Mutating an antibody Fv against a Providencia BIG2 domain-containing protein

The target is a BIG2 domain-containing protein from Providencia, and the sequence used may be one domain of it.

Target sequence: MPVSELTIDKPIATGVVGEVILLNLTLTPANASNQNATWKSSDTAKATVNTAGKVTLKAAGKVTITATVDDVTVNSVITINEKANNG

The site spans several strands and their neighboring loops. The binder is an antibody Fv with a heavy chain (HC) and a light chain (LC), each numbered sequentially. Binder residues carry a chain label, and all others belong to the target.

Starting design: VH: EVQLVQSGAEVKKPGSSVKVSCKASGYTFTDSSMHWVRQAPGQGLEWIGEIIIAKGTINYNQKFKDRATLTVDKSTSTAYMELSSLRSEDTAVYYCARDDLYLPGNDYFDIWGQGTLVTVSS VL: DIQMTQSPSSVSASVGDRVTITCKASQGIDDELAWYQQKPGKSPKLLIYAAGNLYSGVPSRFSDSGSGTDFTLTISSLQPEDFATYFCQQTDTAPLTFGGGTKVEIK

The predicted pose of the binder on its target:
Amino acid sequence: MPVSELTIDKPIATGVVGEVILLNLTLTPANASNQNATWKSSDTAKATVNTAGKVTLKAAGKVTITATVDDVTVNSVITINEKANNG
Amino acid sequence: EVQLVQSGAEVKKPGSSVKVSCKASGYTFTDSSMHWVRQAPGQGLEWIGEIIIAKGTINYNQKFKDRATLTVDKSTSTAYMELSSLRSEDTAVYYCARDDLYLPGNDYFDIWGQGTLVTVSS
Amino acid sequence: DIQMTQSPSSVSASVGDRVTITCKASQGIDDELAWYQQKPGKSPKLLIYAAGNLYSGVPSRFSDSGSGTDFTLTISSLQPEDFATYFCQQTDTAPLTFGGGTKVEIK
């Protein structure tokens, strides 16, 4: 049974270099047979994402994280700030 | 103390199934994913898959997706891996390993179970 | 799938020697690499994560270098307790894959 709808808990997020953001997906139907999400980062120098949707923030800037299940996609646009004490 | 304690060694016949348990203690079980990795005698490590504990979402290595089943029981903080249609090639030590979803870095495993030897012989 | 090619498969060295182990990914993995030590009959132990990050309690004689596809693990002065097999692991893309291992033998 293919996924017909995919949602993400943080379609927009903000964080600081060195932090982790966990992105959670909700699939429709909830009993869809596909178990695997594919995750991509638009710029891995700024943020990486693992198979669980764990985003590690590496450098300041803006990055888009994309999740795909059964050719249905969602995005999270993340703004990454430098750590405090940049002075 | 953070621990992963696995069930004991098993001897199985070809065509049967095995279910290995992995009980977690000393940390918040639902803040992690549980990975399963096997090691055939004298060989390297092979990833079977992961279950994201809070959601129950599973990522399988496609090699195992038709034979492996990953489950959790949150009430006992226990993860399970079942492998069906066993063959002699499935003889290996099976490990559970955690990834903390709130620490930086992808899928490195700081805590491993002690391993469960599964022997498949005629 | 990303193949992880590890070399050498084994090395014999004396206490105090510098030992270098290489790991090559079949495609770019940025810094998404971990190194493990495994002693006979034991589960793997994490040494280094996200390339360059020494895990807590691991001696400073262990270090790594590299990014992209080519990575090295260095033991700057080999100790008797370093007799073990070492594995690299890419953490970039599922399926997660490991190098074939390098057995370090103390002369």

All structures and binding effects described here are inferred by computation, not observed. Each candidate is made from, and compared with, the baseline, meaning the best design so far.

1. HC L101 in CDR-H3 rests against target L22, and LC A94 in CDR-L3 grazes T51. How does a candidate with HC L101V and LC A94G fare? Result: It comes out behind in the prediction. No reliable binding geometry emerges, so its contacts are unknown. Valine may be too short to reach L22, but the two mutations are not tested separately.

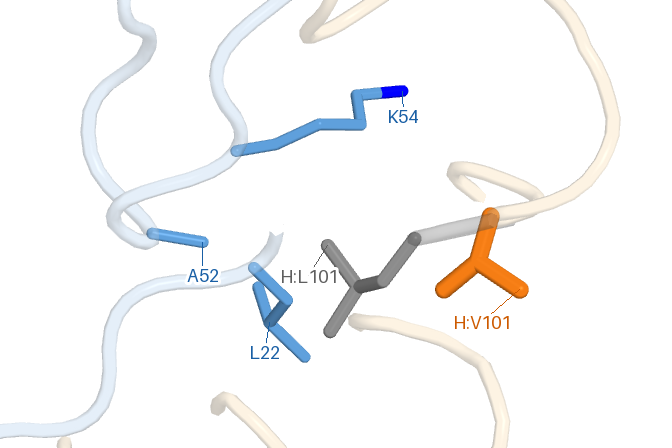
HC L101V, overlaid on the earlier design's pose, with the old side chain gray, the new one orange and target L22, A52 and K54 blue. Throughout, dashed lines are the polar contacts of just the one model drawn; the discussion ignores those that don't recur across predictions.

2. In CDR-H3, HC D99 hydrogen-bonds to target N50 and forms a salt bridge with K54, while the HC L103 backbone bonds to K54. What follows from HC D99N with HC L103R? Result: The pair is strongly favored by the calculation and enters the baseline. HC N99 hydrogen-bonds to N50 and K54, and HC R103 keeps the backbone bond. HC N106 gains a bond to T48, and HC D107 now packs against T51. The loop may settle well enough to do without the salt bridge, though neither mutation can be credited alone.

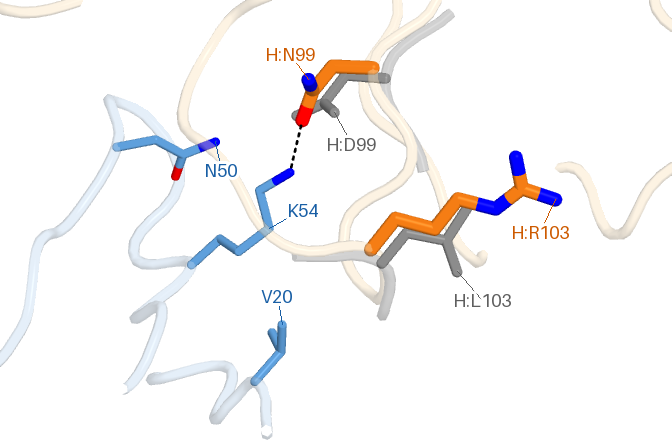
HC D99N and HC L103R with target V20, N50 and K54.

3. HC Y102 lies against target L22. What does removing its hydroxyl through HC Y102F do? Result: The mutation is expected to enhance affinity and is carried forward. Phenylalanine keeps the L22 contact, and its less polar ring probably suits that hydrophobic neighbor better.

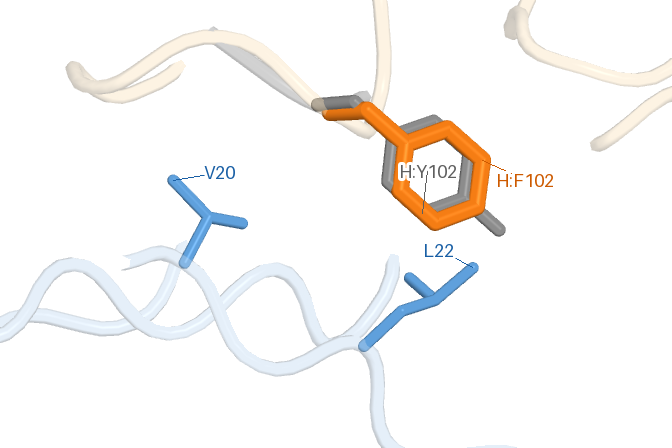
HC Y102F with target V20 and L22.

4. HC P104 packs against target V20. HC N106 lies against N50 and hydrogen-bonds to T48, to the V49 backbone and, through its own backbone, to K54. How do HC P104H and HC N106S perform together? Result: They are predicted to be highly deleterious, and the Fv cannot be placed with confidence. Losing proline may loosen the loop or spoil its fit at V20, although the serine could also contribute.

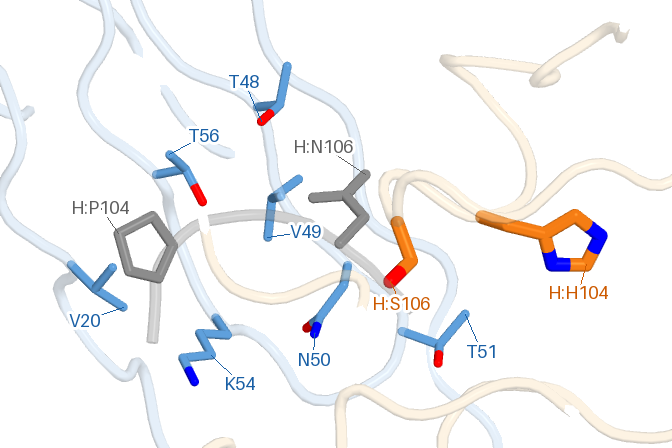
HC P104H and HC N106S with target V20, T48, V49, N50, T51, K54 and T56.

5. In CDR-H2, HC K55 hydrogen-bonds to the backbone of target L25, while HC N59 meets N36 and bonds to the backbones of A37 and T51. What is the effect of HC K55Q plus HC N59V? Result: The candidate comes out far behind in the prediction. HC Q55 rests on N24, HC V59 only brushes N36 and T51, and HC L101 adds packing with K54. These contacts apparently cannot replace the lost hydrogen bonds, which a valine side chain has no means of forming.

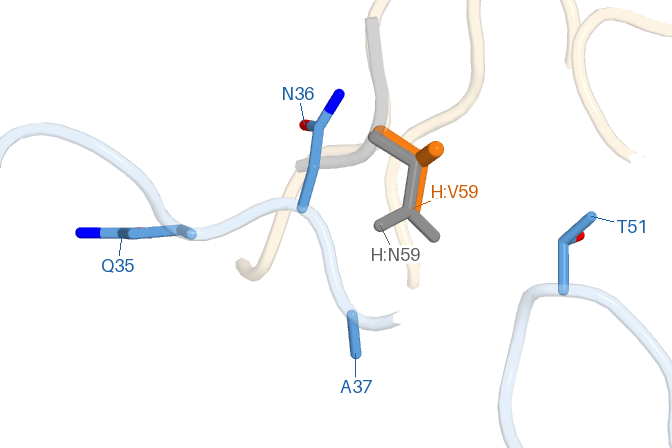
HC N59V with target Q35, N36, A37 and T51.

6. HC N99 hydrogen-bonds to target K54 in the baseline. How does HC N99S, a smaller polar side chain, compare? Result: The calculation strongly disfavors it and yields no dependable pose. With only one mutation, the penalty belongs to this position. Serine may be too short to reach K54 as the amide does.

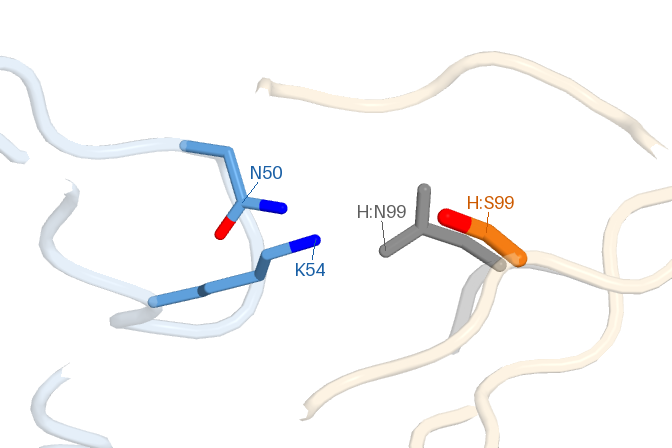
HC N99S with target N50 and K54.

7. HC I52 in CDR-H2 sits against target A52, and HC K55 bonds to the L25 backbone. What happens with HC I52P and HC K55Y? Result: The pair is expected to reduce affinity. HC P52 scarcely reaches A52, and HC Y55 packs against N24 in place of the hydrogen bond. HC T57 gains contact with L27, but HC F102 loses L22. The new packing probably fails to repay these losses.

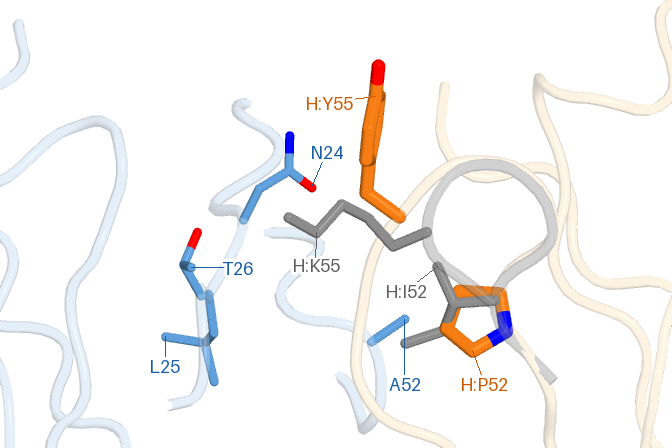
HC I52P and HC K55Y with target N24, L25, T26 and A52.

8. HC L101 contacts target L22, while HC D107, also in CDR-H3, packs against and hydrogen-bonds to N50 and T51, including the T51 backbone. Where do HC L101R and HC D107E leave the design? Result: It falls far behind in the prediction, with no trustworthy arrangement of the complex. A charge beside L22 or an overlong acid at N50 and T51 could each be responsible.

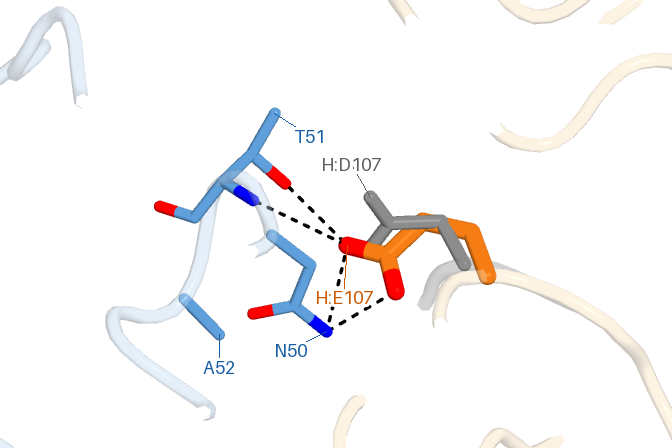
HC D107E with target N50, T51 and A52.

9. HC R103 bonds to target K54 through its backbone, and HC D107 engages N50 and T51. What comes of making both neutral with HC R103N and HC D107N? Result: A large reduction in affinity is expected. HC N103 keeps the backbone bond, and HC N107 still bonds to N50 and T51, but loses the T51 packing and the bond to its backbone. HC N106 also loses its bond to V49. Aspartate, with two acceptor oxygens, may organize this region better, though losing arginine could matter too.

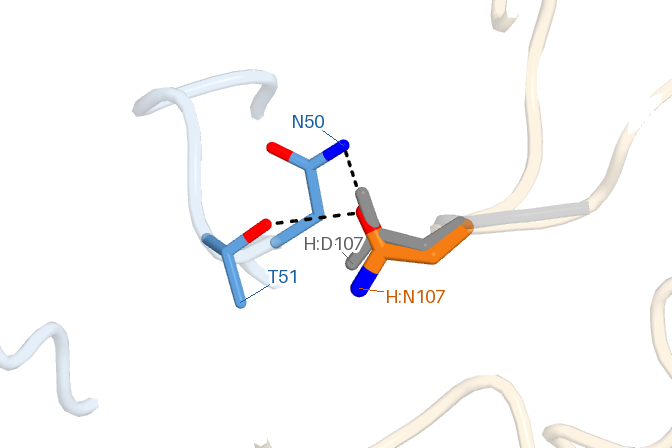
HC D107N with target N50 and T51.

10. HC L101 packs against target L22. What does the larger hydrophobic side chain of HC L101W do? Result: It is predicted to be strongly deleterious, and no convincing pose is found. Taken with the valine and arginine candidates, this suggests a space suited to leucine's size and shape, although only tryptophan is tested alone.

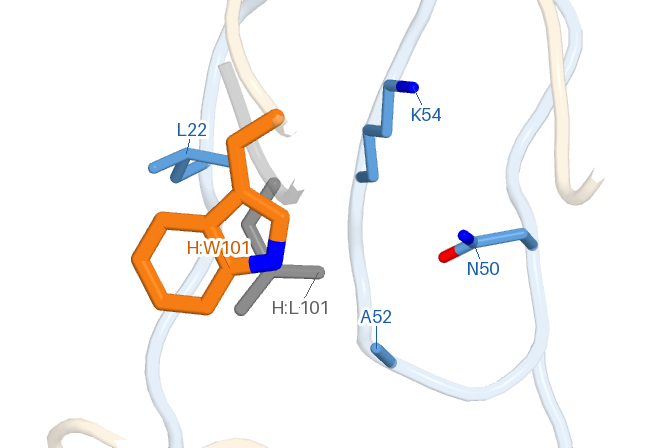
HC L101W with target L22, N50, A52 and K54.

11. HC N99 bonds to target K54, and HC N106 contacts T48, V49, N50 and K54. How does the reversion HC N99D fare alongside HC N106D? Result: The pair is heavily disfavored by the calculation. HC D99 recovers the K54 salt bridge and bonds to N50, while HC D106 retains only packing with N50. Two extra acids in a loop already holding HC D100 and HC D107 may distort it through repulsion.

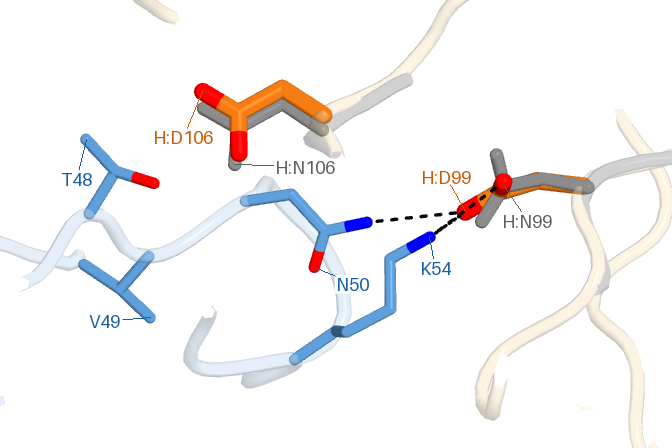
HC N99D and HC N106D with target T48, V49, N50 and K54.

12. HC N106 has those same four target partners, and LC E32 in CDR-L1 lightly touches T48. What is the outcome of HC N106P with LC E32Q? Result: The prediction puts this candidate far behind. HC P106 only skims K54, LC Q32 has no stable contact, and HC D107 loses its packing with T51. Proline restricts the backbone and lacks an amide hydrogen, so it may prevent the loop shape that bonds to K54.

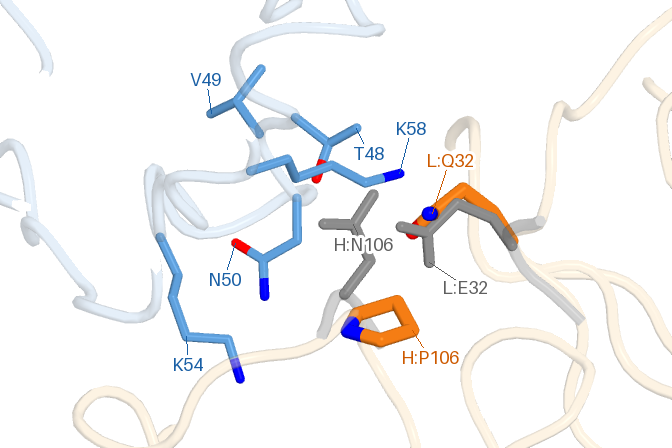
HC N106P and LC E32Q with target T48, V49, N50, K54 and K58.

13. HC T57 in CDR-H2 grazes target Q35, while HC N106 contacts T48, V49, N50 and K54. What do HC T57Q and HC N106G do together? Result: They are predicted to be beneficial, and both join the baseline. HC Q57 lightly touches L25, L27, Q35 and A37, and HC G106 keeps just the backbone bond to K54. That bond may matter more than the asparagine's side-chain contacts. The gain could come from glycine's flexibility, glutamine's reach or both.

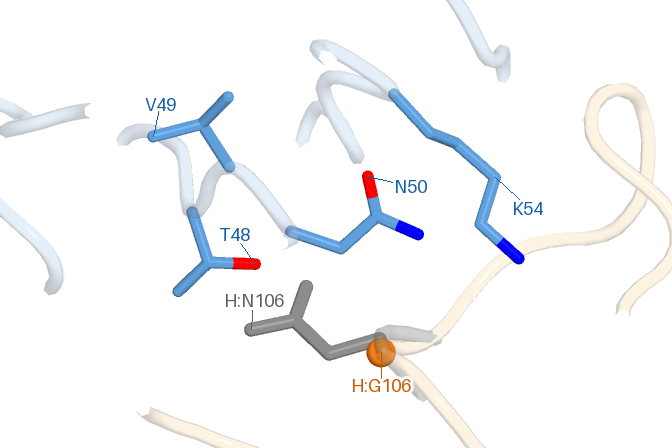
HC N106G with target T48, V49, N50 and K54.

14. HC G56 in CDR-H2 makes marginal contact with target Q35, and HC P104 rests on V20. How does HC G56T with HC P104I compare? Result: The pair is expected to reduce affinity sharply, and its binding geometry is unresolved. Glycine and proline both have unusual backbone preferences, so either replacement may reshape a loop.

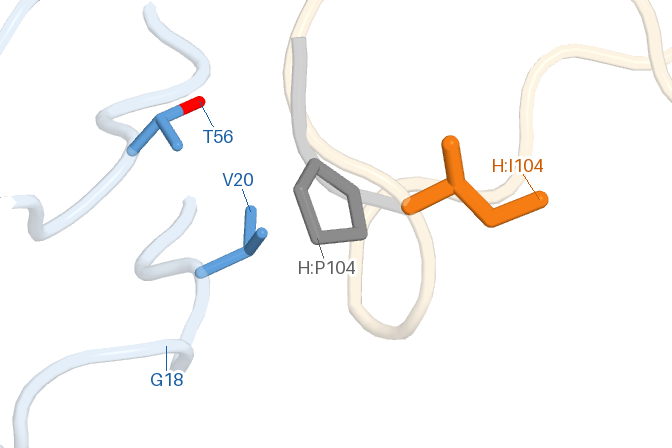
HC P104I with target G18, V20 and T56.

15. HC I58 in CDR-H2 brushes target Q35 and N36, and LC D30 in CDR-L1 hydrogen-bonds to T44. What changes with HC I58T and LC D30S? Result: The pair is predicted to be roughly neutral, and the baseline stays. HC T58 keeps the same light contacts, LC S30 only grazes T44 and T48, and HC Q57 gains a bond to the L25 backbone. The lost and gained bonds may offset each other, or both may matter little.

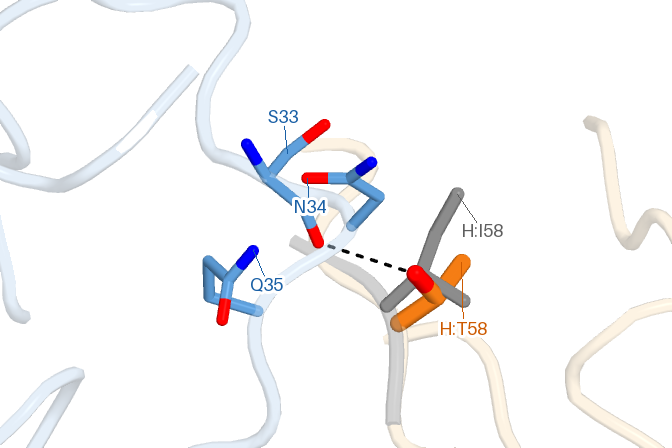
HC I58T with target S33, N34 and Q35.

The best design overall is candidate 13, carrying HC T57Q, HC D99N, HC Y102F, HC L103R and HC N106G with an unchanged LC. It comes out far ahead of the start in the prediction, and its interface is modelled with confidence.

Final design: VH: EVQLVQSGAEVKKPGSSVKVSCKASGYTFTDSSMHWVRQAPGQGLEWIGEIIIAKGQINYNQKFKDRATLTVDKSTSTAYMELSSLRSEDTAVYYCARNDLFRPGGDYFDIWGQGTLVTVSS VL: DIQMTQSPSSVSASVGDRVTITCKASQGIDDELAWYQQKPGKSPKLLIYAAGNLYSGVPSRFSDSGSGTDFTLTISSLQPEDFATYFCQQTDTAPLTFGGGTKVEIK

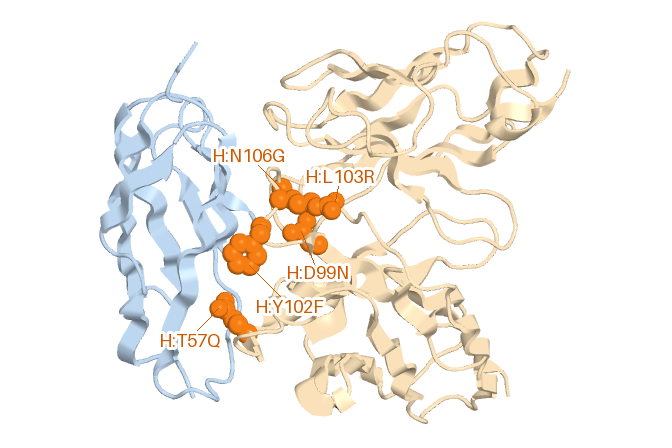
The final complex, with the target pale blue, the binder pale orange and side chains that differ from the start as orange spheres.

The predictions favor a binder whose CDR-H3 surrounds target K54 with hydrogen bonds, from the amide of HC N99 and the backbones of HC D100, HC R103, HC G105 and HC G106. They favor aspartate at HC 107 for N50 and T51, leucine at HC 101 and phenylalanine at HC 102 against L22, and proline at HC 104 against V20.

In CDR-H2, the favored design keeps hydrophobic HC I52 on target A52, with hydrogen bonds from HC E50 to T51, HC K55 to T26, and HC N59 to the A37 and T51 backbones. The LC adds a salt bridge from LC D31 to K58, which no candidate tests, and an apparently replaceable bond from LC D30 to T44.

The clearest things to avoid are serine at HC 99 and tryptophan at HC 101. With less certainty, since the evidence comes from paired mutations, the predictions also disfavor adding acids to CDR-H3, placing proline at HC 106, replacing HC P104 or HC D107, and trading CDR-H2 hydrogen bonds for packing.